Client: My target is a bacterial lipocalin-like domain-containing protein: MADVLNILASNYRTVGENVSLTTGKYVNVDPDVFEGTWSGKYANQKPFSITISNVNGFRAKAKYQYGTTIKYQEVLIKNNGFRVGDSKFVLTKTGTAQVSTVMSDPATGASTLETAYVHQR

My starting binder is this nanobody: QLQLQESGPGLVKPSETLSLTCTVSGGLIIILLYYWSWIRQPPGKGLEWIGHIELGGITNYNPSLKNRVTISVDTSKNQFSLKLSSVTAADTAVYYCARIDEVTDEIDSRGQGTLVTVSS

Folding the sequences together gives this model.
């Protein structure tokens, strides 16, 4: 009997490949759209930034800064977005992106979502 | 072990709004790199992707449906939902909620499905 999960995944990918970029192919991106420092503030009014550099194809370098926290890594851009550390960056329009960060309280293990818009400088 | 369960009315009248909720248990919806997705299978037809939402509220919808679809997430209830407006008999299907791994585009977890019939 055919695997139902494989059938669902096959149809999902086929529909996505034909009708939506959200079904996730790695395609080359425009460096000018992504490169730069993207700045914003969380609900606590503390600033953070993501600096995107060295965009080549769908690869880039990303630096996340929030207070004393710095995460620096190579990222793969898919569906106009990528993950750096515990933060997901998604371009929503030219010069504007949404960043969603899962923040965990190490004492309690509770997780919360911090979402903010960032703007390219 | 993550489990997804669809709930909502099994019968909807034409021109009304189909409304379903997916309850997530055995794990938290507050997690990156997953799509919280709705998929349907009309009788005798293949599976059709309806759309998804990711953490932070960003949505993507099947272009053939997008004017009628709203997907939302309620992190406090560990739930996500589907509203499909202005339904017709063509919207009769088994509806599934699923968690899709954003990196692999594979279904990670799926509900059992719920039949929704659009009829007068």
């Amino acid at each position: 009997m055919a695997d139902v999960l494989n059938i669902l995944a096959s149809n999902y990918r086929t529909v996505g490949e034909n009708v939506s970029l959200t079904t996730g192919k790695y395609v080359n991106v425009d460096p000018d759209v992504f490169e730069g420092t993207w700045s914003g503030k969380y609900a606590n009014q503390k600033p953070f930034s993501i600096t995107i550099s060295n965009v080549n194809g769908f690869r880039a370098k990303a630096k996340y800064q929030y207070g004393t926290t710095i995460k620096y890594q190579e990222v793969l851009i898919k569906n106009n977005g990528f993950r750096v550390g515990d933060s997901k960056f998604v371009l929503t329009k030219t010069g504007t992106a949404q960043v969603s960060t899962v923040m965990s309280d190490p004492a309690t293990g509770a997780s919360t979502l911090e979402t903010a818009y960032v703007h390219q400088r | 072990q993550l489990q997804l369960q669809e709930s909502g009315p099994g019968l909807v009248k034409p021109s009304e709004t189909l409304s379903l909720t997916c309850t997530v248990s055995g794990g938290l919806i507050i997690i990156l790199l997953y799509y919280w997705s709705w998929i349907r299978q009309p009788p005798g037809k293949g599976l059709e992707w309806i759309g998804h939402i990711e953490l932070g509220g960003i949505t993507n919808y099947n272009p053939s449906l997008k004017n009628r679809v709203t997907i939302s997430v309620d992190t406090s209830k560990n739930q996500f939902s589907l509203k499909l407006s202005s339904v017709t008999a063509a919207d009769t299907a088994v509806y599934y909620c699923a968690r899709i791994d954003e990196v692999t585009d594979e279904i990670d977890s799926r509900g059992q499905g719920t039949l929704v019939t659009v009829s007068s």

Where does it sit on the target?

Consultant: Mostly against a set of strands. There the target offers the positively charged K78, R83 and K88, along with the hydrophobic V90, V102 and L113, and all three of the binder's CDR loops make contact. Every structure and outcome we discuss comes from a prediction model, so real binding may differ. Each design is compared with the reference, meaning the best design up to that point.

Client: Binder I100, in CDR3, has no consistent contact with the target. Describe how the I100V design binds compared with the starting reference.

Consultant: It is predicted to bind about as well, so the reference keeps I100. Valine makes no lasting contact either, which probably explains why losing a methyl group matters so little.

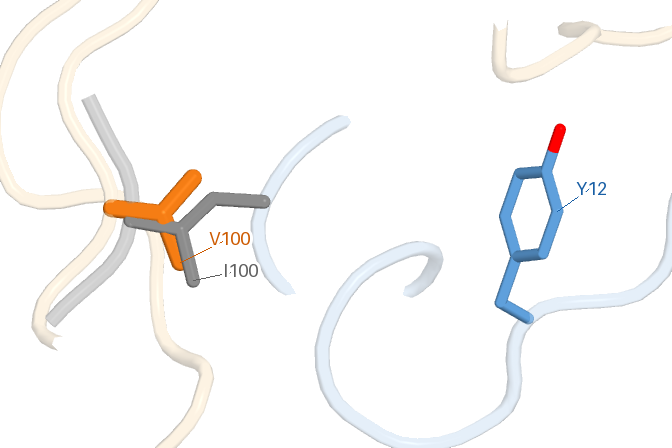
I100V near target Y12, with the old side chain in gray, the new one in orange and target residues in blue. Each close-up shows one of several predicted models, with close polar atoms joined by dashes; the description keeps to bonds found in a majority of the models.

Client: Binder L55, in CDR2, rests against target L113. Does L55Q reduce binding?

Consultant: Yes, predicted binding falls sharply, and L55 stays. The design has no reliable placement on the target, so there are no new contacts to read. A polar amide is probably a poor partner for the target's leucine.

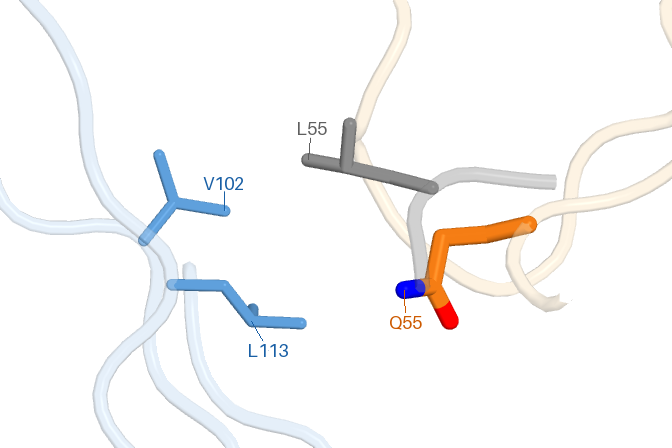
L55Q with target V102 and L113.

Client: Binder D105, in CDR3, forms a salt bridge with target K78. Does D105E leave affinity intact?

Consultant: No, expected affinity drops a long way, so D105 is kept. The model cannot settle on a bound arrangement. Glutamate has the same charge but is one carbon longer, which suggests that reach and geometry matter here as well as charge.

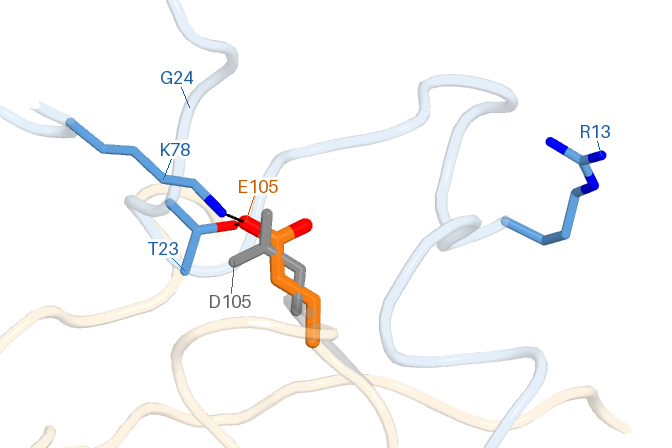
D105E with target R13, T23, G24 and K78.

Client: Binder I107, in CDR3, only grazes target L5 and A9. Is I107F something I'd regret ordering?

Consultant: No, it improves predicted binding and becomes the reference. F107 lies against target L5, L8, A9 and Y12. Elsewhere, binder I39 meets target L8, binder H52 hydrogen-bonds to target Y12, and binder R110 touches target V4. In this pose, the larger ring seems to reach a hydrophobic patch near the target's N-terminus.

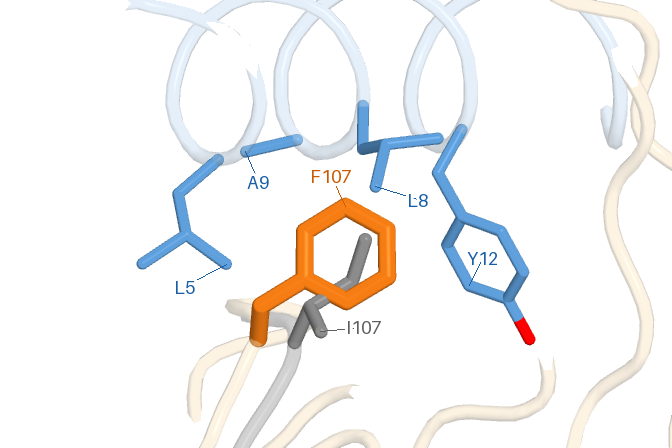
I107F with target L5, L8, A9 and Y12.

Client: Binder L32, in CDR1, nestles among target R83, D86, S87, K88 and V102. Would L32T give me a better binder than I have now?

Consultant: No, a far worse one by prediction, and L32 stays. No dependable pose emerges. Threonine is shorter and more polar, so it probably cannot cover target V102 and the nonpolar stems of the nearby charged residues as leucine does.

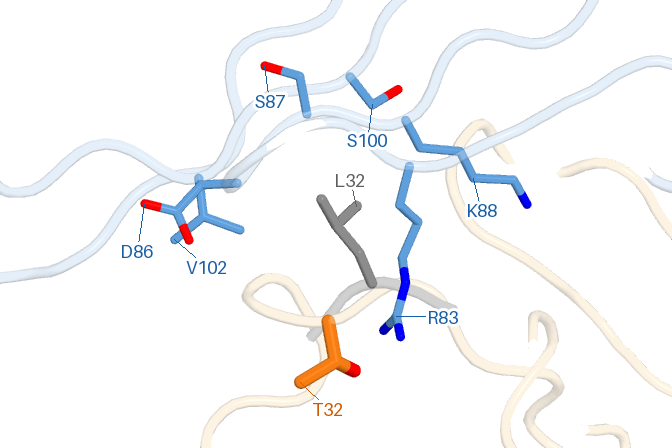
L32T with target R83, D86, S87, K88 and V102.

Client: Binder Y35, in CDR1, hydrogen-bonds to target N79. I'm deciding whether to order Y35K. Does it bind better or worse than the reference?

Consultant: Much worse, the model predicts, so we keep Y35. The binder's placement becomes uncertain. A flexible lysine may fail to reproduce the bond made by the rigid tyrosine, and it adds positive charge facing an already positive site.

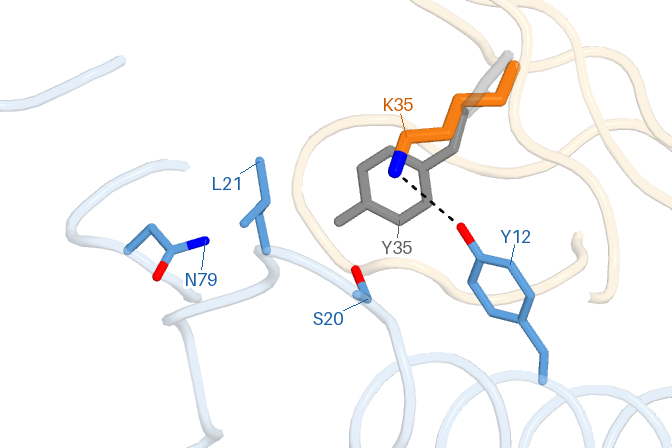
Y35K with target Y12, S20, L21 and N79.

Client: Binder L33, in CDR1, leans on target R83 and K88. How does the L33G design bind compared with the reference?

Consultant: It is predicted to bind more tightly, so the reference now carries L33G and I107F. The pose shifts, G33 only brushes target R83, and binder E102 gains a salt bridge to that arginine. Binder L32, I39 and W49 lose their contacts with target R83, L8 and Y12, respectively. Removing the side chain may make room for the new charge pair, or glycine may let the loop bend more favorably.

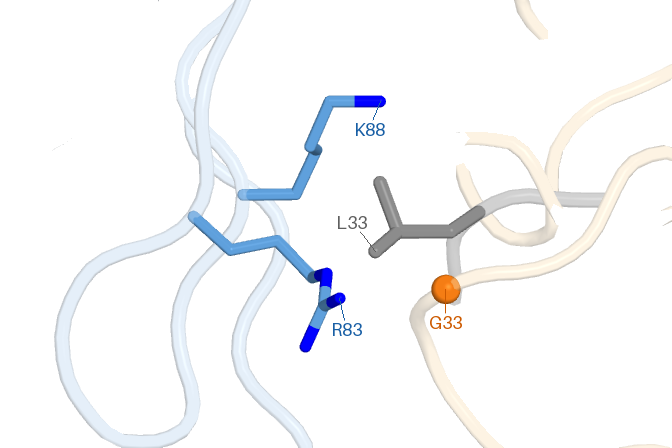
L33G with target R83 and K88.

Client: Binder L32 now sits against target D86, S87, K88 and V102. Does L32V reduce binding?

Consultant: Yes, the computed loss is large, and the reference is unchanged. The model finds no convincing complex. Valine is hydrophobic but shorter and branched close to the backbone, so being nonpolar is apparently not enough here.

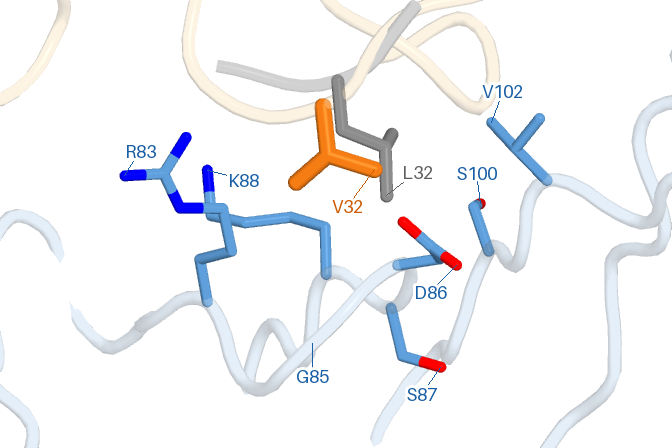
L32V with target R83, D86, S87, K88 and V102.

Client: Binder E102, in CDR3, has a backbone hydrogen bond with target K78 and salt bridges to target R83 and K88. Does affinity survive E102Q?

Consultant: No, predicted affinity drops steeply, and E102 stays. The design lacks a trustworthy pose. Glutamine is nearly the same size and shape but neutral, which points to the negative charge as the feature this position needs.

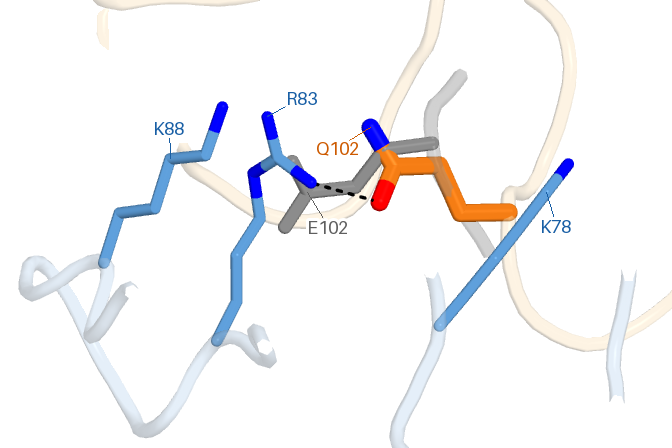
E102Q with target K78, R83 and K88.

Client: L32G removes the binder side chain that meets target D86, S87, K88 and V102. Would I regret ordering it?

Consultant: Probably, as modelled binding gets far worse, so leucine remains. No clear binding mode is found. Glycine likely leaves the space against target V102 empty, and what helps at neighboring binder position 33 does not transfer here.

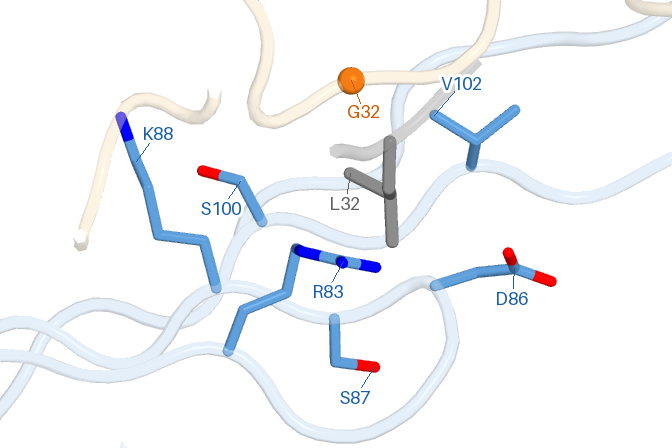
L32G with target R83, D86, S87, K88 and V102.

Client: L32N puts an amide in place of that same leucine, beside target D86, S87, K88 and V102. Would that give me a better binder?

Consultant: No, it is expected to be much worse and is not carried forward. Its position on the target is unresolved. Asparagine branches at the same point as leucine, so the likely problem is its polarity, even though several of the surrounding target residues are polar.

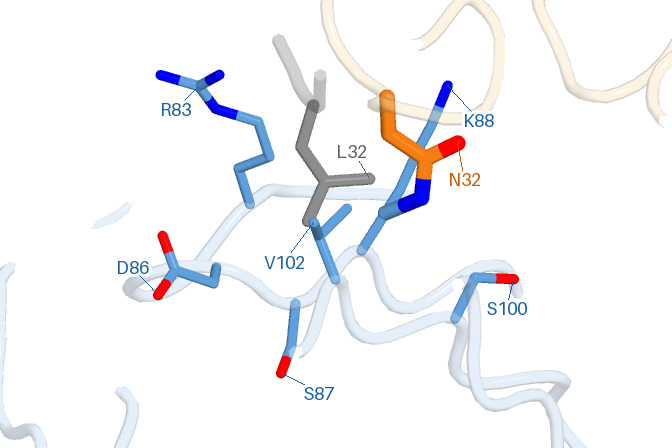
L32N with target R83, D86, S87, K88 and V102.

Client: In the current reference, binder F107 no longer holds a steady contact with the target. I'm considering the reverse mutation, F107I. Does it bind better or worse?

Consultant: Neither, the prediction is about the same, and the reference keeps F107. The pose shifts, and I107 rests on target Y12. The ring's earlier advantage seems to depend on the pose the binder adopts without L33G, so a mutation's value can change with the rest of the sequence.

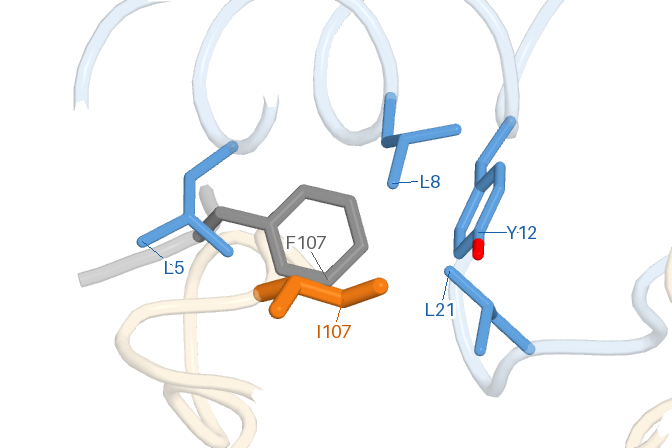
F107I with target L5, L8, Y12 and L21.

Client: L32A trims the binder leucine that touches target D86, S87, K88 and V102. Describe how that design binds compared with the reference.

Consultant: It is predicted to bind far more weakly, so L32 is retained. The model cannot place it with any certainty. A lone methyl group is presumably too small to fill the space leucine occupies.

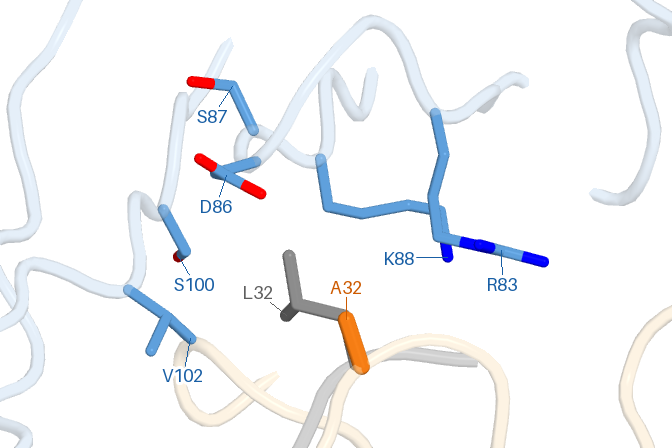
L32A laid onto the reference pose, with target R83, D86, S87, K88 and V102.

Client: Binder E54, in CDR2, makes a salt bridge with target K88. Does E54A reduce binding?

Consultant: Yes, it greatly reduces computed binding, and E54 stays. There is no credible pose to inspect. Alanine cannot pair with the lysine, and the bridge from binder E102 to the same residue apparently does not make up for that.

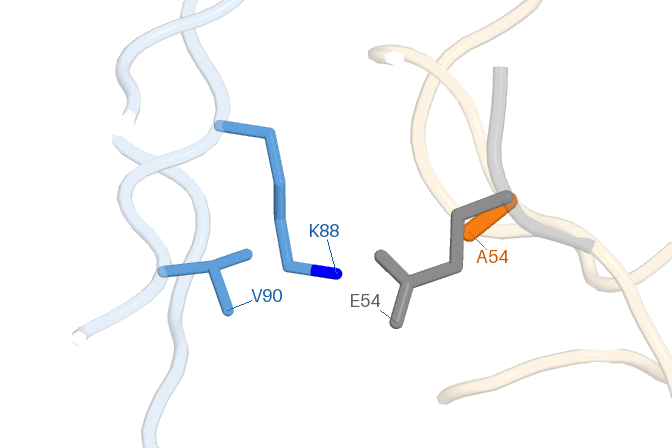
E54A laid onto the reference pose, with target K88 and V90.

Client: Back at binder L55, which contacts target L113, does L55F leave affinity intact?

Consultant: No, modelled affinity falls heavily, so we keep leucine. No well-defined complex results. Phenylalanine is hydrophobic, but its ring may be too bulky or flat for this spot. Together with L55Q, this suggests that the position needs both nonpolar character and a leucine-like shape.

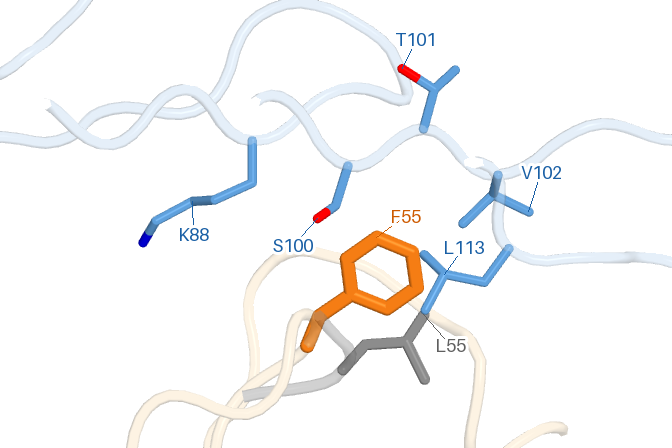
L55F with target K88, S100, T101, V102 and L113.

Client: Binder G33 makes only glancing contact with target R83. Is G33S a mutation I'd regret?

Consultant: Probably, since predicted binding gets worse, and G33 stays. Serine still just skims target R83, but the pose shifts. Binder L47 meets target N11, binder I100 meets target Y12, and binder V103 gains a backbone hydrogen bond with target K78. Those gains don't explain the decline. The loop may simply do best with no side chain here.

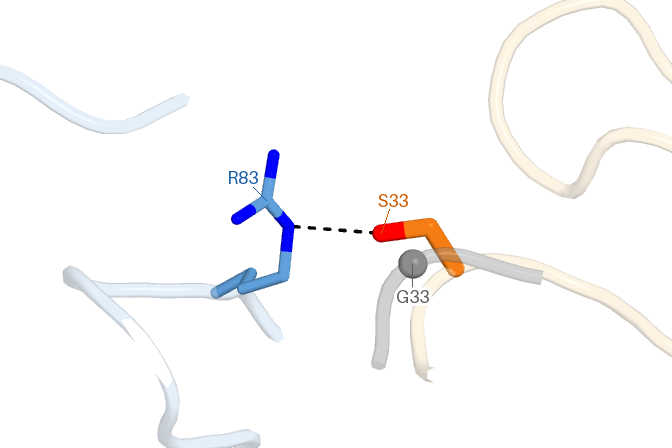
G33S with target R83.

Client: L32I swaps in an isomer of the binder leucine that lies against target D86, S87, K88 and V102. Would ordering it give me a better binder?

Consultant: No, a worse one in the prediction, though the loss is milder than for the other replacements of L32. The reference stands. In a shifted pose, I32 touches target R83, D86 and V102 but not S87 or K88, and binder E102 loses its salt bridge to target R83. Matching leucine's size and hydrophobicity seems to preserve part of the fit, while the different branching disturbs the rest.

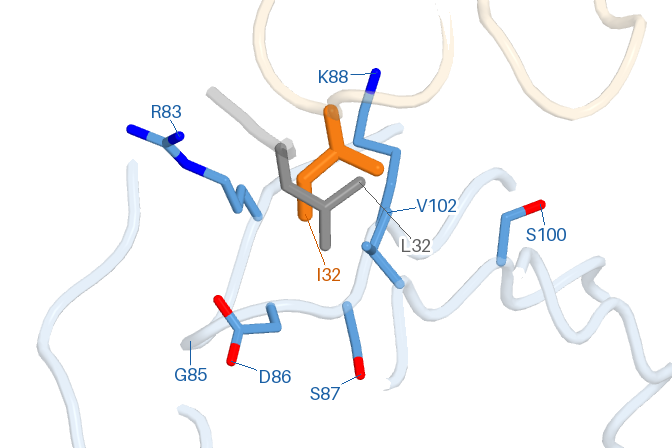
L32I with target R83, D86, S87, K88 and V102.

Client: Binder V103, in CDR3, is in faint contact with target Y26, K78 and R83. I'm weighing V103D. Does it bind better or worse than the reference?

Consultant: Better, as predicted binding improves, and it becomes the reference. The pose shifts, and D103 forms a salt bridge with target R83 and a backbone hydrogen bond with target K78. Binder E102 also settles against target R83. An acid probably suits this positive surface better than a valine that makes little use of it.

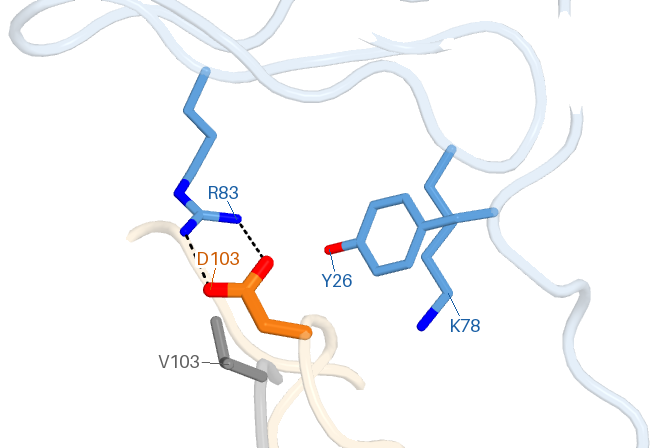
V103D with target Y26, K78 and R83.

Client: Which design comes out best overall?

Consultant: The one combining L33G, V103D and I107F: QLQLQESGPGLVKPSETLSLTCTVSGGLIIILGYYWSWIRQPPGKGLEWIGHIELGGITNYNPSLKNRVTISVDTSKNQFSLKLSSVTAADTAVYYCARIDEDTDEFDSRGQGTLVTVSS

It is predicted to bind far better than the starting design, and its interface is modelled with confidence.

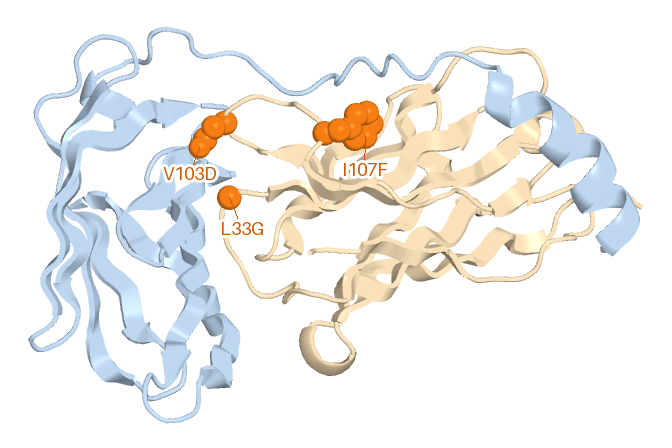
The whole final complex, with the target in pale blue, the binder in pale orange and the side chains that differ from the start as orange spheres.

Client: So what does this target want from a binder?

Consultant: The predictions favor acidic side chains facing its positive residues. Binder E54 pairs with target K88, binder E102 with target R83 and K88, binder D103 with target R83, and binder D105 with target K78. Backbone hydrogen bonds also link binder positions 102 and 103 to target K78.

They also favor closely fitted hydrophobic residues beside those charges: leucine at binder position 32 against target V102 and the stretch from D86 to K88, and leucine at binder position 55 against target L113. Binder Y35 is worth keeping for its hydrogen bond to target N79, and glycine is the best of the residues tried at binder position 33.

In the final model, binder I30 also contacts target V102 and S111, binder W49 contacts target T22, and binder I58 contacts target V90 and Q98, but no mutation tests their importance. Binder positions 100 and 107 look more tolerant. I100 ends up against target L21, though valine does as well in the starting design, and isoleucine matches F107 once G33 is present.

On the binder, the predictions argue against removing the charge at 54 or 102, lengthening the acid at 105, or putting lysine at 35. They also disfavor glutamine or phenylalanine at 55, and smaller, polar or differently branched residues at 32. At these central positions, even a conservative mutation can be costly to predicted binding.